# Antibody substitutions at a nucleotidyl transferase surface

The target is a polymerase nucleotidyl transferase domain-containing protein from Cyanobacteriota.

Target sequence (residues unprefixed): MLRWPEPHQVLRQVETWAAEQAARVPSLERVAVFGSYGRGQAGVGSDLDLLLIDAHASGSQQERLLLWPLERLPLSCDALVLTPAEHSALLAEGSRFAGELRRDVRWVWPRRS

Starting antibody Fv (heavy chain H:, light chain L:, each numbered sequentially): VH: QVQLQESGPGLVKPSETLSLTCTVSGMSVSHHHLHWVRQAPGKGLEWLGVILDNGNTFYNTPFTSRLTISVDTSKNQFSLKLSSVTAADTAVYYCARGTSTRTNHWGQGTLVTVSS VL: EIVLTQSPDFQSVTPKEKVTITCRASQSVSIVLHWYQQKPDQSPKLLIKHADVLESGIPSRFSGSGSGTDFTLTINSLEAEDAATYYCQQNVQGLATFGQGTKLEIK

Predicted structure:
């Protein structure tokens, strides 16, 4: 029986993964978790929700996701890959989902000092 | 793994309160967004509301005065109460879990008939 | 309230055909639109999230496209098991809505 990983362990693995991807794909600007991981409320069965800001993202979300090896992360996850302009436009809509992204986002990369 | 199971009375009289419970296994209710959706016979899906993992609730507009969704973490359950029911509330009721925007695990549904 | 209008309401289809279902939103939902499949006497199942991303375990014959107000679900080579009702769903402005559904039947 596999045990569910501790939330802080998951966040460290996301940060490490993001740094590796940023070295590989220079247009990646920021990586965050949101949802329960962003709120600090993750537990057994929580989804891992990722937001990637990639200046050169194009095409459908499914096409964008091909660039990112999400299977290397410790949990299955949902990811949104947005350009900076798309991210700003989404936040400006004033929707409940935009509010969730403003409230619950936790930027894990780049690391701040 | 994750299972959701609806339970409650299959028959409710008009003007009374419809009360359903969703029992959850394979996960904790306190870490998920928990939804209720219904489907009248032969009709489409109708979202009723959600309780978020932080306890905040959002109800579909027609139900804001009649609907209560709550969580009982000690029993790993969440519930629906719909007051002042009429025949129009006859439906299969589903509980579900997911994100604030979508549902990816559904219960099997329970038919509730509102009739005298 | 955002109204989602699906087309067609019903379609009789032959195995191996390509099938296209549309969903039009009364206001922009960006890419936050999801597709569900409901087989007879079963609970709905998530097929596609964020307009075009297949949920894990969903066959590659399913695909989605669109953003803003116009969205499409495509089944590239229909199989008999795909006979079901399909719903689009959004929850961008705080309240979720479903489209009215599209029923596919095998000829």
């Amino acid at each position: 029986m596999l045990r569910w990983p501790e939330p802080h362990q998951v966040l460290r693995q996301v940060e490490t993964w993001a740094a590796e991807q940023a070295a590989r794909v220079p247009s990646l600007e920021r990586v965050a978790v949101f949802g329960s991981y962003g709120r600090g409320q993750a537990g057994v069965g929580s989804d891992l929700d990722l937001l990637l800001i990639d200046a050169h993202a194009s095409g459908s979300q499914q096409e964008r996701l091909l660039l990112w090896p999400l299977e290397r992360l410790p949990l299955s996850c949902d990811a949104l890959v947005l350009t900076p302009a798309e991210h700003s436009a989404l936040l400006a809509e004033g929707s409940r989902f935009a509010g969730e992204l403003r409230r619950d986002v936790r930027w894990v990369w780049p690391r701040r000092s | 793994q994750v299972q959701l199971q609806e339970s409650g009375p299959g028959l409710v009289k008009p003007s009374e309160t419809l009360s359903l419970t969703c029992t959850v296994s394979g996960m904790s209710v306190s870490h998920h967004h928990l939804h209720w959706v219904r489907q009248a016979p032969g009709k489409g899906l109708e979202w009723l509301g959600v309780i978020l993992d932080n306890g905040n609730t959002f109800y579909n507009t027609p139900f804001t005065s009649r609907l209560t969704i709550s969580v009982d973490t000690s029993k790993n359950q969440f519930s629906l109460k719909l007051s002042s029911v009429t025949a129009a509330d006859t439906a299969v009721y589903y509980c579900a879990r997911g994100t604030s925007t979508r549902t990816n695990h559904w219960g099997q549904g329970t038919l509730v008939t509102v009739s005298s | 309230e955002i109204v989602l209008t699906q087309s067609p309401d019903f379609q009789s289809v032959t195995p191996k055909e390509k099938v296209t279902i549309t969903c039009r939103a009364s206001q922009s939902v960006s890419i936050v639109l999801h597709w569900y499949q409901q087989k007879p006497d079963q609970s709905p199942k998530l097929l596609i999230k964020h307009a075009d991303v297949l949920e894990s375990g969903i066959p590659s014959r399913f695909s989605g496209s669109g953003s803003g107000t116009d969205f499409t679900l495509t089944i590239n080579s229909l199989e008999a098991e795909d006979a079901a009702t399909y719903y689009c769903q959004q929850n961008v402005q705080g309240l979720a809505t479903f489209g009215q559904g599209t029923k596919l039947e095998i000829k």

All structures and binding effects here come from computation, not measurement.

## The heavy-chain loops and CDR-L2

Design 1. Claim: the H:D53Q variant and the starting design bind the target about equally. True or false?

Prediction: False; the variant is expected to bind far worse. H:D53, in CDR-H2, forms a salt bridge with the target's R39. Glutamine is longer and uncharged, so losing that pairing is a plausible cause, although the variant cannot be placed reliably on the target. The start remains the working design.

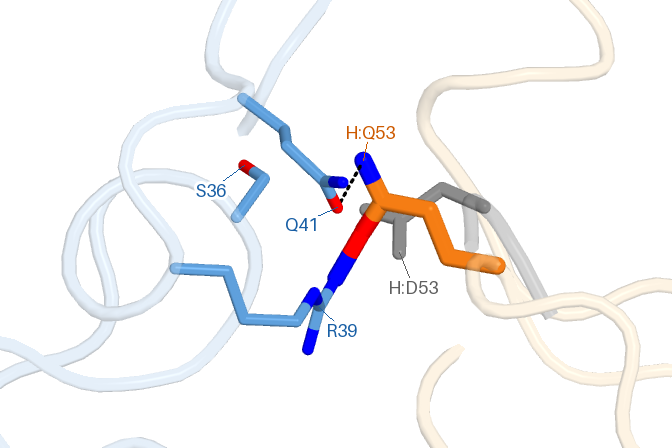
H:D53Q beside S36, R39 and Q41, with the old side chain gray, the new one orange and target residues blue. Dashes in these pictures mark polar contacts in a single prediction; some don't hold up in repeat predictions, and the text doesn't count them.

Design 2. Does the antibody bind the target better with L:D52Q?

Prediction: No, modelled binding is worse. L:D52, in CDR-L2, rests against S60 and Q61 and hydrogen-bonds to the backbone of Q61 and Q62. A short carboxylate suits the exposed backbone NH groups at the start of a helix. Glutamine probably has the wrong reach and charge, but its own contacts are uncertain.

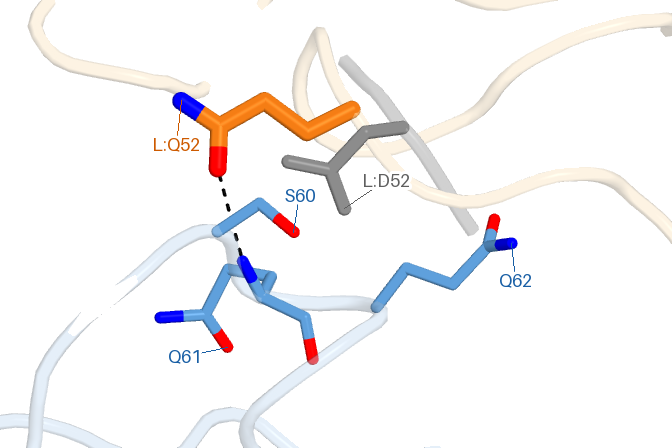
L:D52Q with target residues S60, Q61 and Q62.

Design 3. Is H:G26P likely to harm binding?

Prediction: No, it is predicted to be neutral. H:G26, in CDR-H1, only grazes V44, and proline makes no lasting contact. Nearby, H:M27 gains packing against G45 while H:H31 loses its hydrogen bond to the Q41 backbone. The loop seems to tolerate a more rigid residue without profiting from it, and the working design keeps glycine.

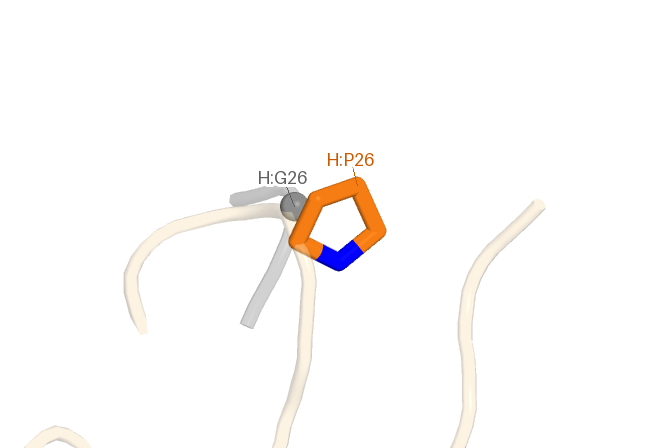
H:G26P, with no target residue near enough to draw.

## The light chain along Q61, L65 and F97

Design 4. I only have budget for variants that improve binding. Does L:V53I qualify?

Prediction: It doesn't; computed binding falls sharply. L:V53, in CDR-L2, sits against Q61 and L65 on a target helix. Isoleucine keeps valine's branching and adds just one carbon, yet no dependable bound structure emerges. This suggests a site with little spare room.

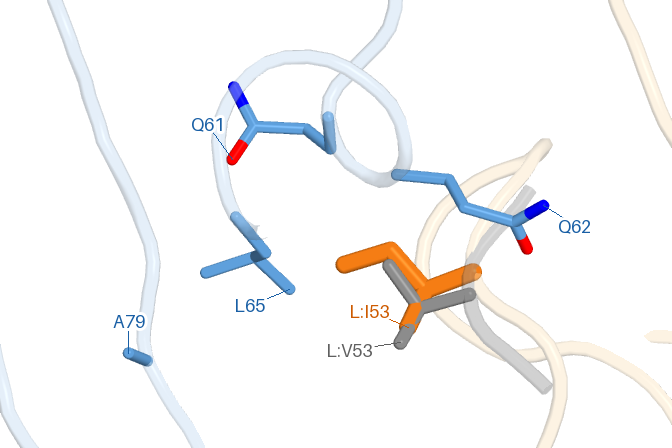
L:V53I with target residues Q61, Q62, L65 and A79.

Design 5. Where does L:V53L stand relative to the working design in binding the target?

Prediction: Far behind in predicted binding. Leucine branches farther from the backbone than isoleucine, but it too leaves the complex uncertain. Both larger hydrophobic residues fare badly, so valine's fit against Q61 and L65 probably depends on its compact size. Valine stays.

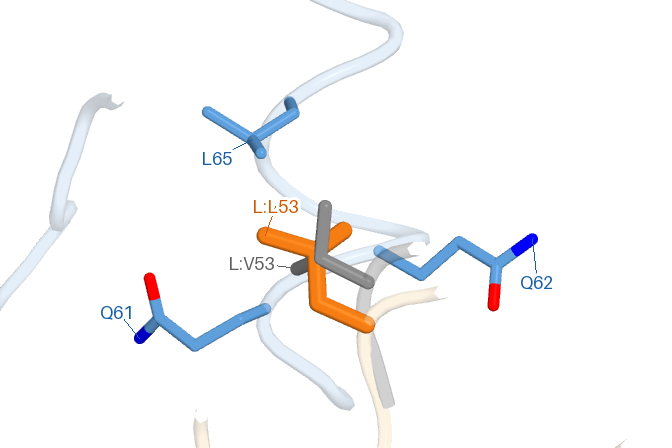
L:V53L with target residues Q61, Q62 and L65.

Design 6. Tag the L:I31Q variant as better, worse or a tie.

Prediction: Worse, as modelled. L:I31, in CDR-L1, leans on Q61. Although Q61 has a polar tip, its methylene groups offer a surface for nonpolar packing. A flexible, polar replacement may cover that surface less well, though the variant's position is too uncertain to confirm this. Isoleucine stays.

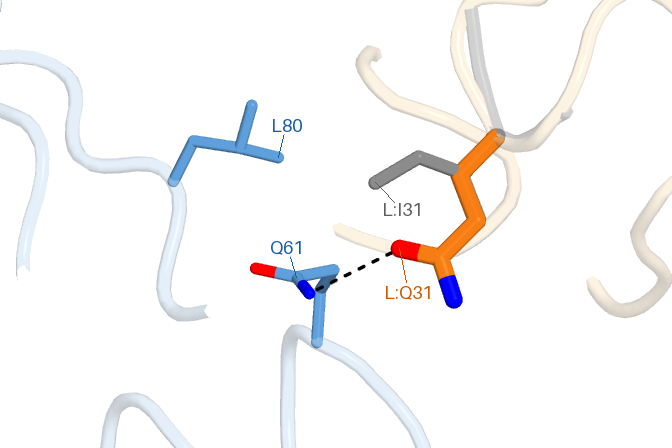
L:I31Q with target residues Q61 and L80.

Design 7. Claim: the L:V32L variant and the working design bind about equally. True or false?

Prediction: False; the variant is expected to bind better. L:V32, also in CDR-L1, touches F97. Leucine keeps that contact and reaches L80 as well, apparently filling space between two hydrophobic target residues. The same exchange is costly at L:V53, so the value of extra bulk depends on the site. L:V32L joins the working design.

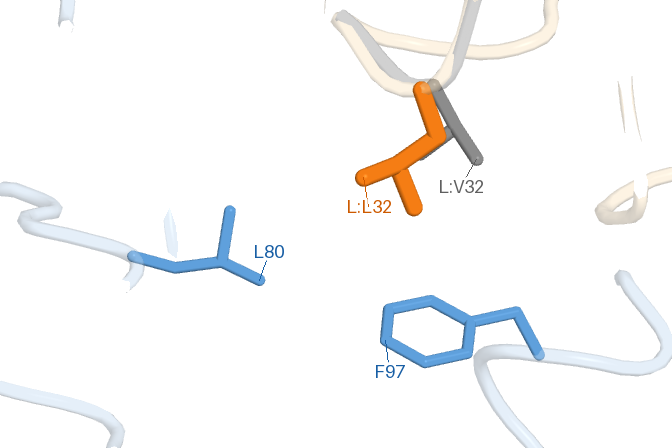
L:V32L with target residues L80 and F97.

Design 8. Does the antibody bind better with L:D52N?

Prediction: No, computed binding is far worse. Asparagine retains the contact with S60 and the hydrogen bonds to the Q61 and Q62 backbone, but stops packing against Q61. Elsewhere, H:H31 gains a contact with A42. These small shifts hardly explain so large a drop. A likelier cause is the loss of negative charge at the positive end of the helix dipole, which would also fit L:D52Q. Aspartate stays.

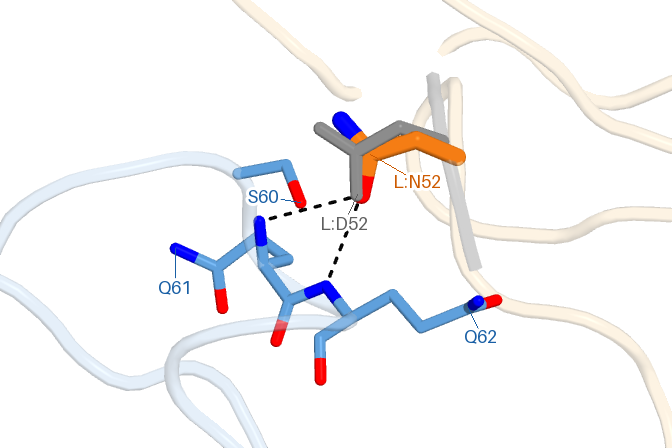
L:D52N with target residues S60, Q61 and Q62.

## Around R96 and E100

Design 9. Is L:L95T likely to harm binding?

Prediction: Yes, the predicted harm is large. In the working design, L:L95 of CDR-L3 lies against R96. Arginine's long hydrocarbon stem makes a good partner for leucine, and the shorter, more polar threonine may fail to cover it. The variant gives no trustworthy complex in which to check, and it is set aside.

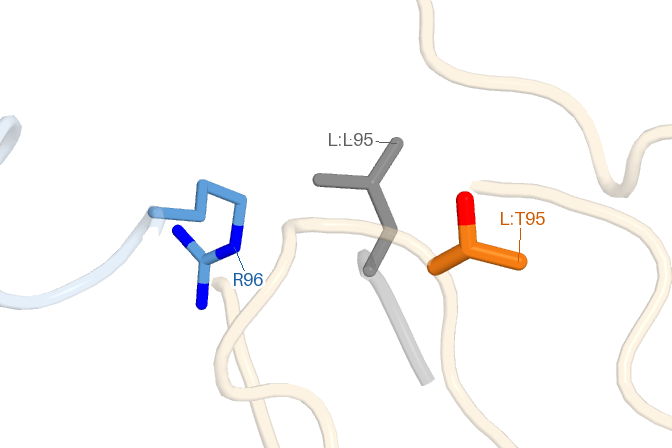
L:L95T beside R96, with the variant laid onto the earlier design's pose.

Design 10. Only improved binders fit the budget. Does H:S100A qualify?

Prediction: It doesn't; expected binding drops steeply. H:S100, in CDR-H3, touches F34 and hydrogen-bonds to E100. Alanine lacks the hydroxyl and cannot make that bond. Its placement is unresolved, but a large penalty for so small a change suggests that the hydroxyl matters. Serine stays.

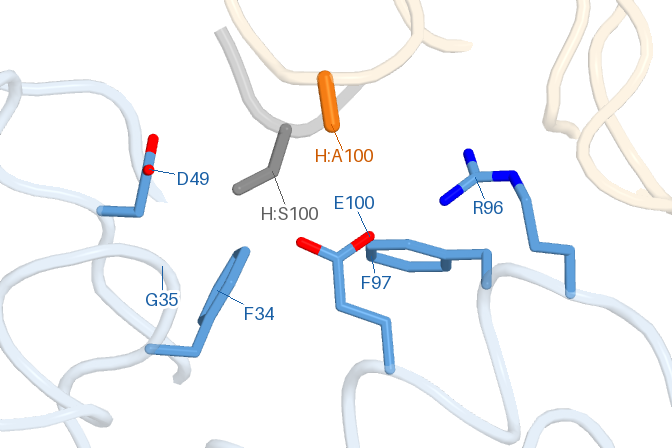
H:S100A among F34, R96, F97 and E100, with the variant laid onto the earlier design's pose.

Design 11. Where does H:F58E stand against the working design?

Prediction: Ahead in modelled binding. H:F58, in CDR-H2, has no consistent target partner, whereas glutamate forms a salt bridge with R96. The gain probably comes from placing a complementary charge at a previously idle position. H:F58E is carried forward with L:V32L.

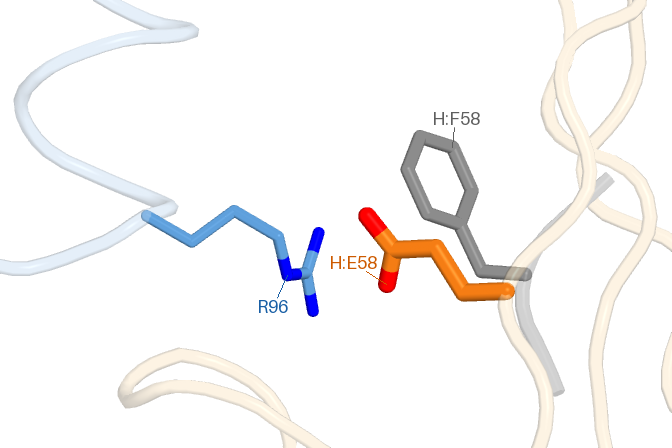
H:F58E with target residue R96.

## The R39 patch and the light-chain loops

Design 12. Tag H:H33N + L:N91S as better, worse or a tie.

Prediction: Better, as computed. In CDR-H1, H:H33 only brushes E100, while the new asparagine hydrogen-bonds to R39. In CDR-L3, L:N91S trades a marginal contact with R96 for one with F97. H:H31 also gains packing against A42 and G43 and a backbone hydrogen bond to S46. In exchange, H:S28 loses its backbone bond with V44, H:T101 its contact with F97, and L:L32 its contact with L80.

A better seated CDR-H1 could explain the gain, but neither substitution is tested alone, so neither can take the credit. Both enter the working design.

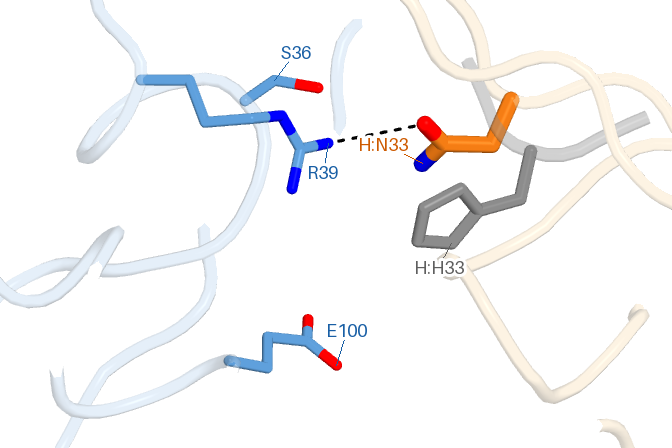
H:H33N with target residues S36, R39 and E100.

Design 13. Claim: the L:Q93L variant and the working design bind about equally. True or false?

Prediction: False; predicted binding is far worse. L:Q93, in CDR-L3, rests on S95, whereas leucine lies against E100. H:D53 also loses its packing with S36, and L:E55 no longer sits near the like-charged D78, hinting that the whole antibody shifts. A nonpolar group against a carboxylate, together with that shift, may outweigh any relief from repulsion. Glutamine stays.

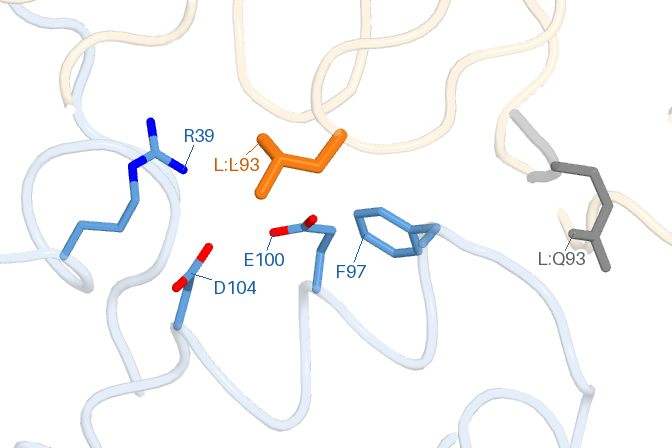
L:Q93L with R39, F97, E100 and D104, with the old binder laid onto the new pose.

Design 14. Does the antibody bind better with H:N33D + L:L54Y?

Prediction: No, modelled binding is about the same. H:N33D turns the hydrogen bond with R39 into a salt bridge. In CDR-L2, L:Y54 bonds to Q62 through its backbone, just as leucine does. Around them, H:H31 gains a backbone bond to S36, L:H50 reaches Q61, and H:H32 loses its bond to the V44 backbone. L:D52 swaps its packing on S60 and Q61 for a hydrogen bond to S60.

The substitutions may each be neutral or may cancel, so a new salt bridge is no guarantee of progress. Neither is kept.

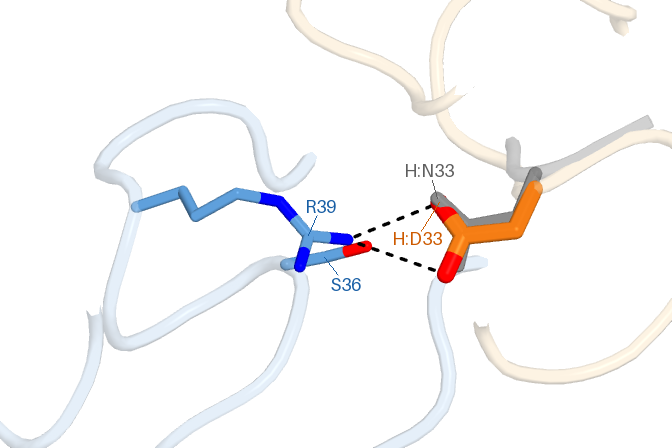
H:N33D with target residues S36 and R39.

Design 15. Is L:D52N likely to harm binding in the current working design?

Prediction: Yes, it is expected to be harmful. As in design 8, the bonds to the Q61 and Q62 backbone survive and packing against Q61 disappears. This time H:N54 also loses contact with Q41. A penalty in two backgrounds strengthens the inference that aspartate supplies something a neutral residue of similar shape cannot. The working design is unchanged.

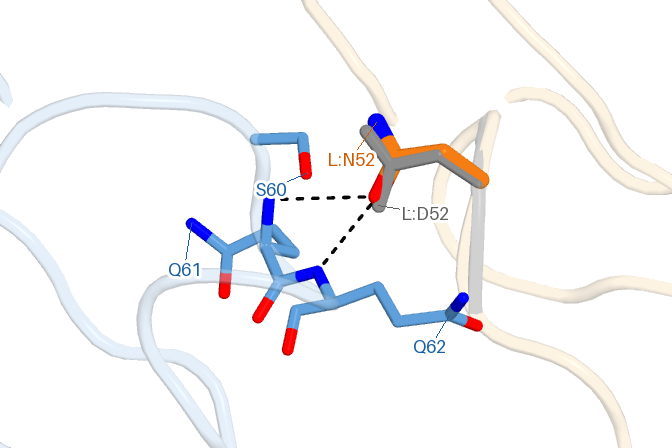
L:D52N beside target residues S60, Q61 and Q62.

Design 16. My budget covers only gains in binding. Does H:D53H qualify?

Prediction: It doesn't; computed binding goes down. Here H:D53 hydrogen-bonds to S36, nestles against S36 and Q41, and pairs with R39. Histidine merely rests against R39. H:H31 gains bonds to R39 and Q41 but loses its hold on the Q41 backbone, A42 and G43, while H:V2 picks up G45. As with glutamine, the missing negative charge is the likely cost. Aspartate stays.

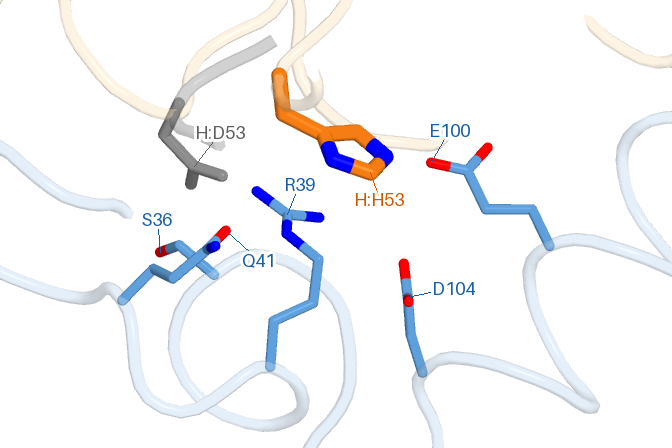
H:D53H with target residues S36, R39, Q41, E100 and D104.

## The whole interface

The best of the series is design 12, which carries H:H33N + H:F58E + L:V32L + L:N91S. It is predicted to bind far better than the start, and its interface is modelled with confidence.

Its sequence: VH: QVQLQESGPGLVKPSETLSLTCTVSGMSVSHHNLHWVRQAPGKGLEWLGVILDNGNTEYNTPFTSRLTISVDTSKNQFSLKLSSVTAADTAVYYCARGTSTRTNHWGQGTLVTVSS VL: EIVLTQSPDFQSVTPKEKVTITCRASQSVSILLHWYQQKPDQSPKLLIKHADVLESGIPSRFSGSGSGTDFTLTINSLEAEDAATYYCQQSVQGLATFGQGTKLEIK

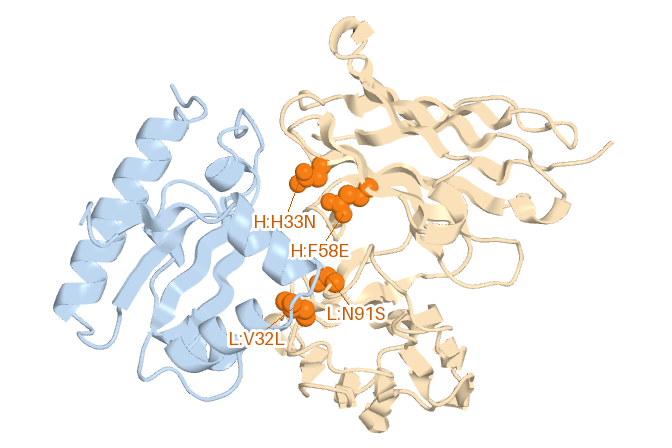
The final complex, with the target pale blue, the binder pale orange and side chains that differ from the start as orange spheres.

The predictions favor well-placed negative charges: H:D53 against R39, H:E58 against R96, and L:D52 at the backbone of Q61 and Q62. The target's acids take complementary partners, with the H:S100 hydroxyl at E100, H:R97 at D47, and H:R102 and L:K49 at D78, although those basic residues are never varied. H:N33 and L:S91 are favored as a pair.

Nonpolar contacts appear to need the right size for each site: leucine at L:32 beside F97, isoleucine at L:31 against Q61, compact valine at L:53 against Q61 and L65, and leucine at L:95 near R96.

The predictions argue against neutralizing H:D53 or L:D52, enlarging L:V53, removing the H:S100 hydroxyl, making L:I31 or L:L95 polar, or replacing the polar L:Q93 with leucine.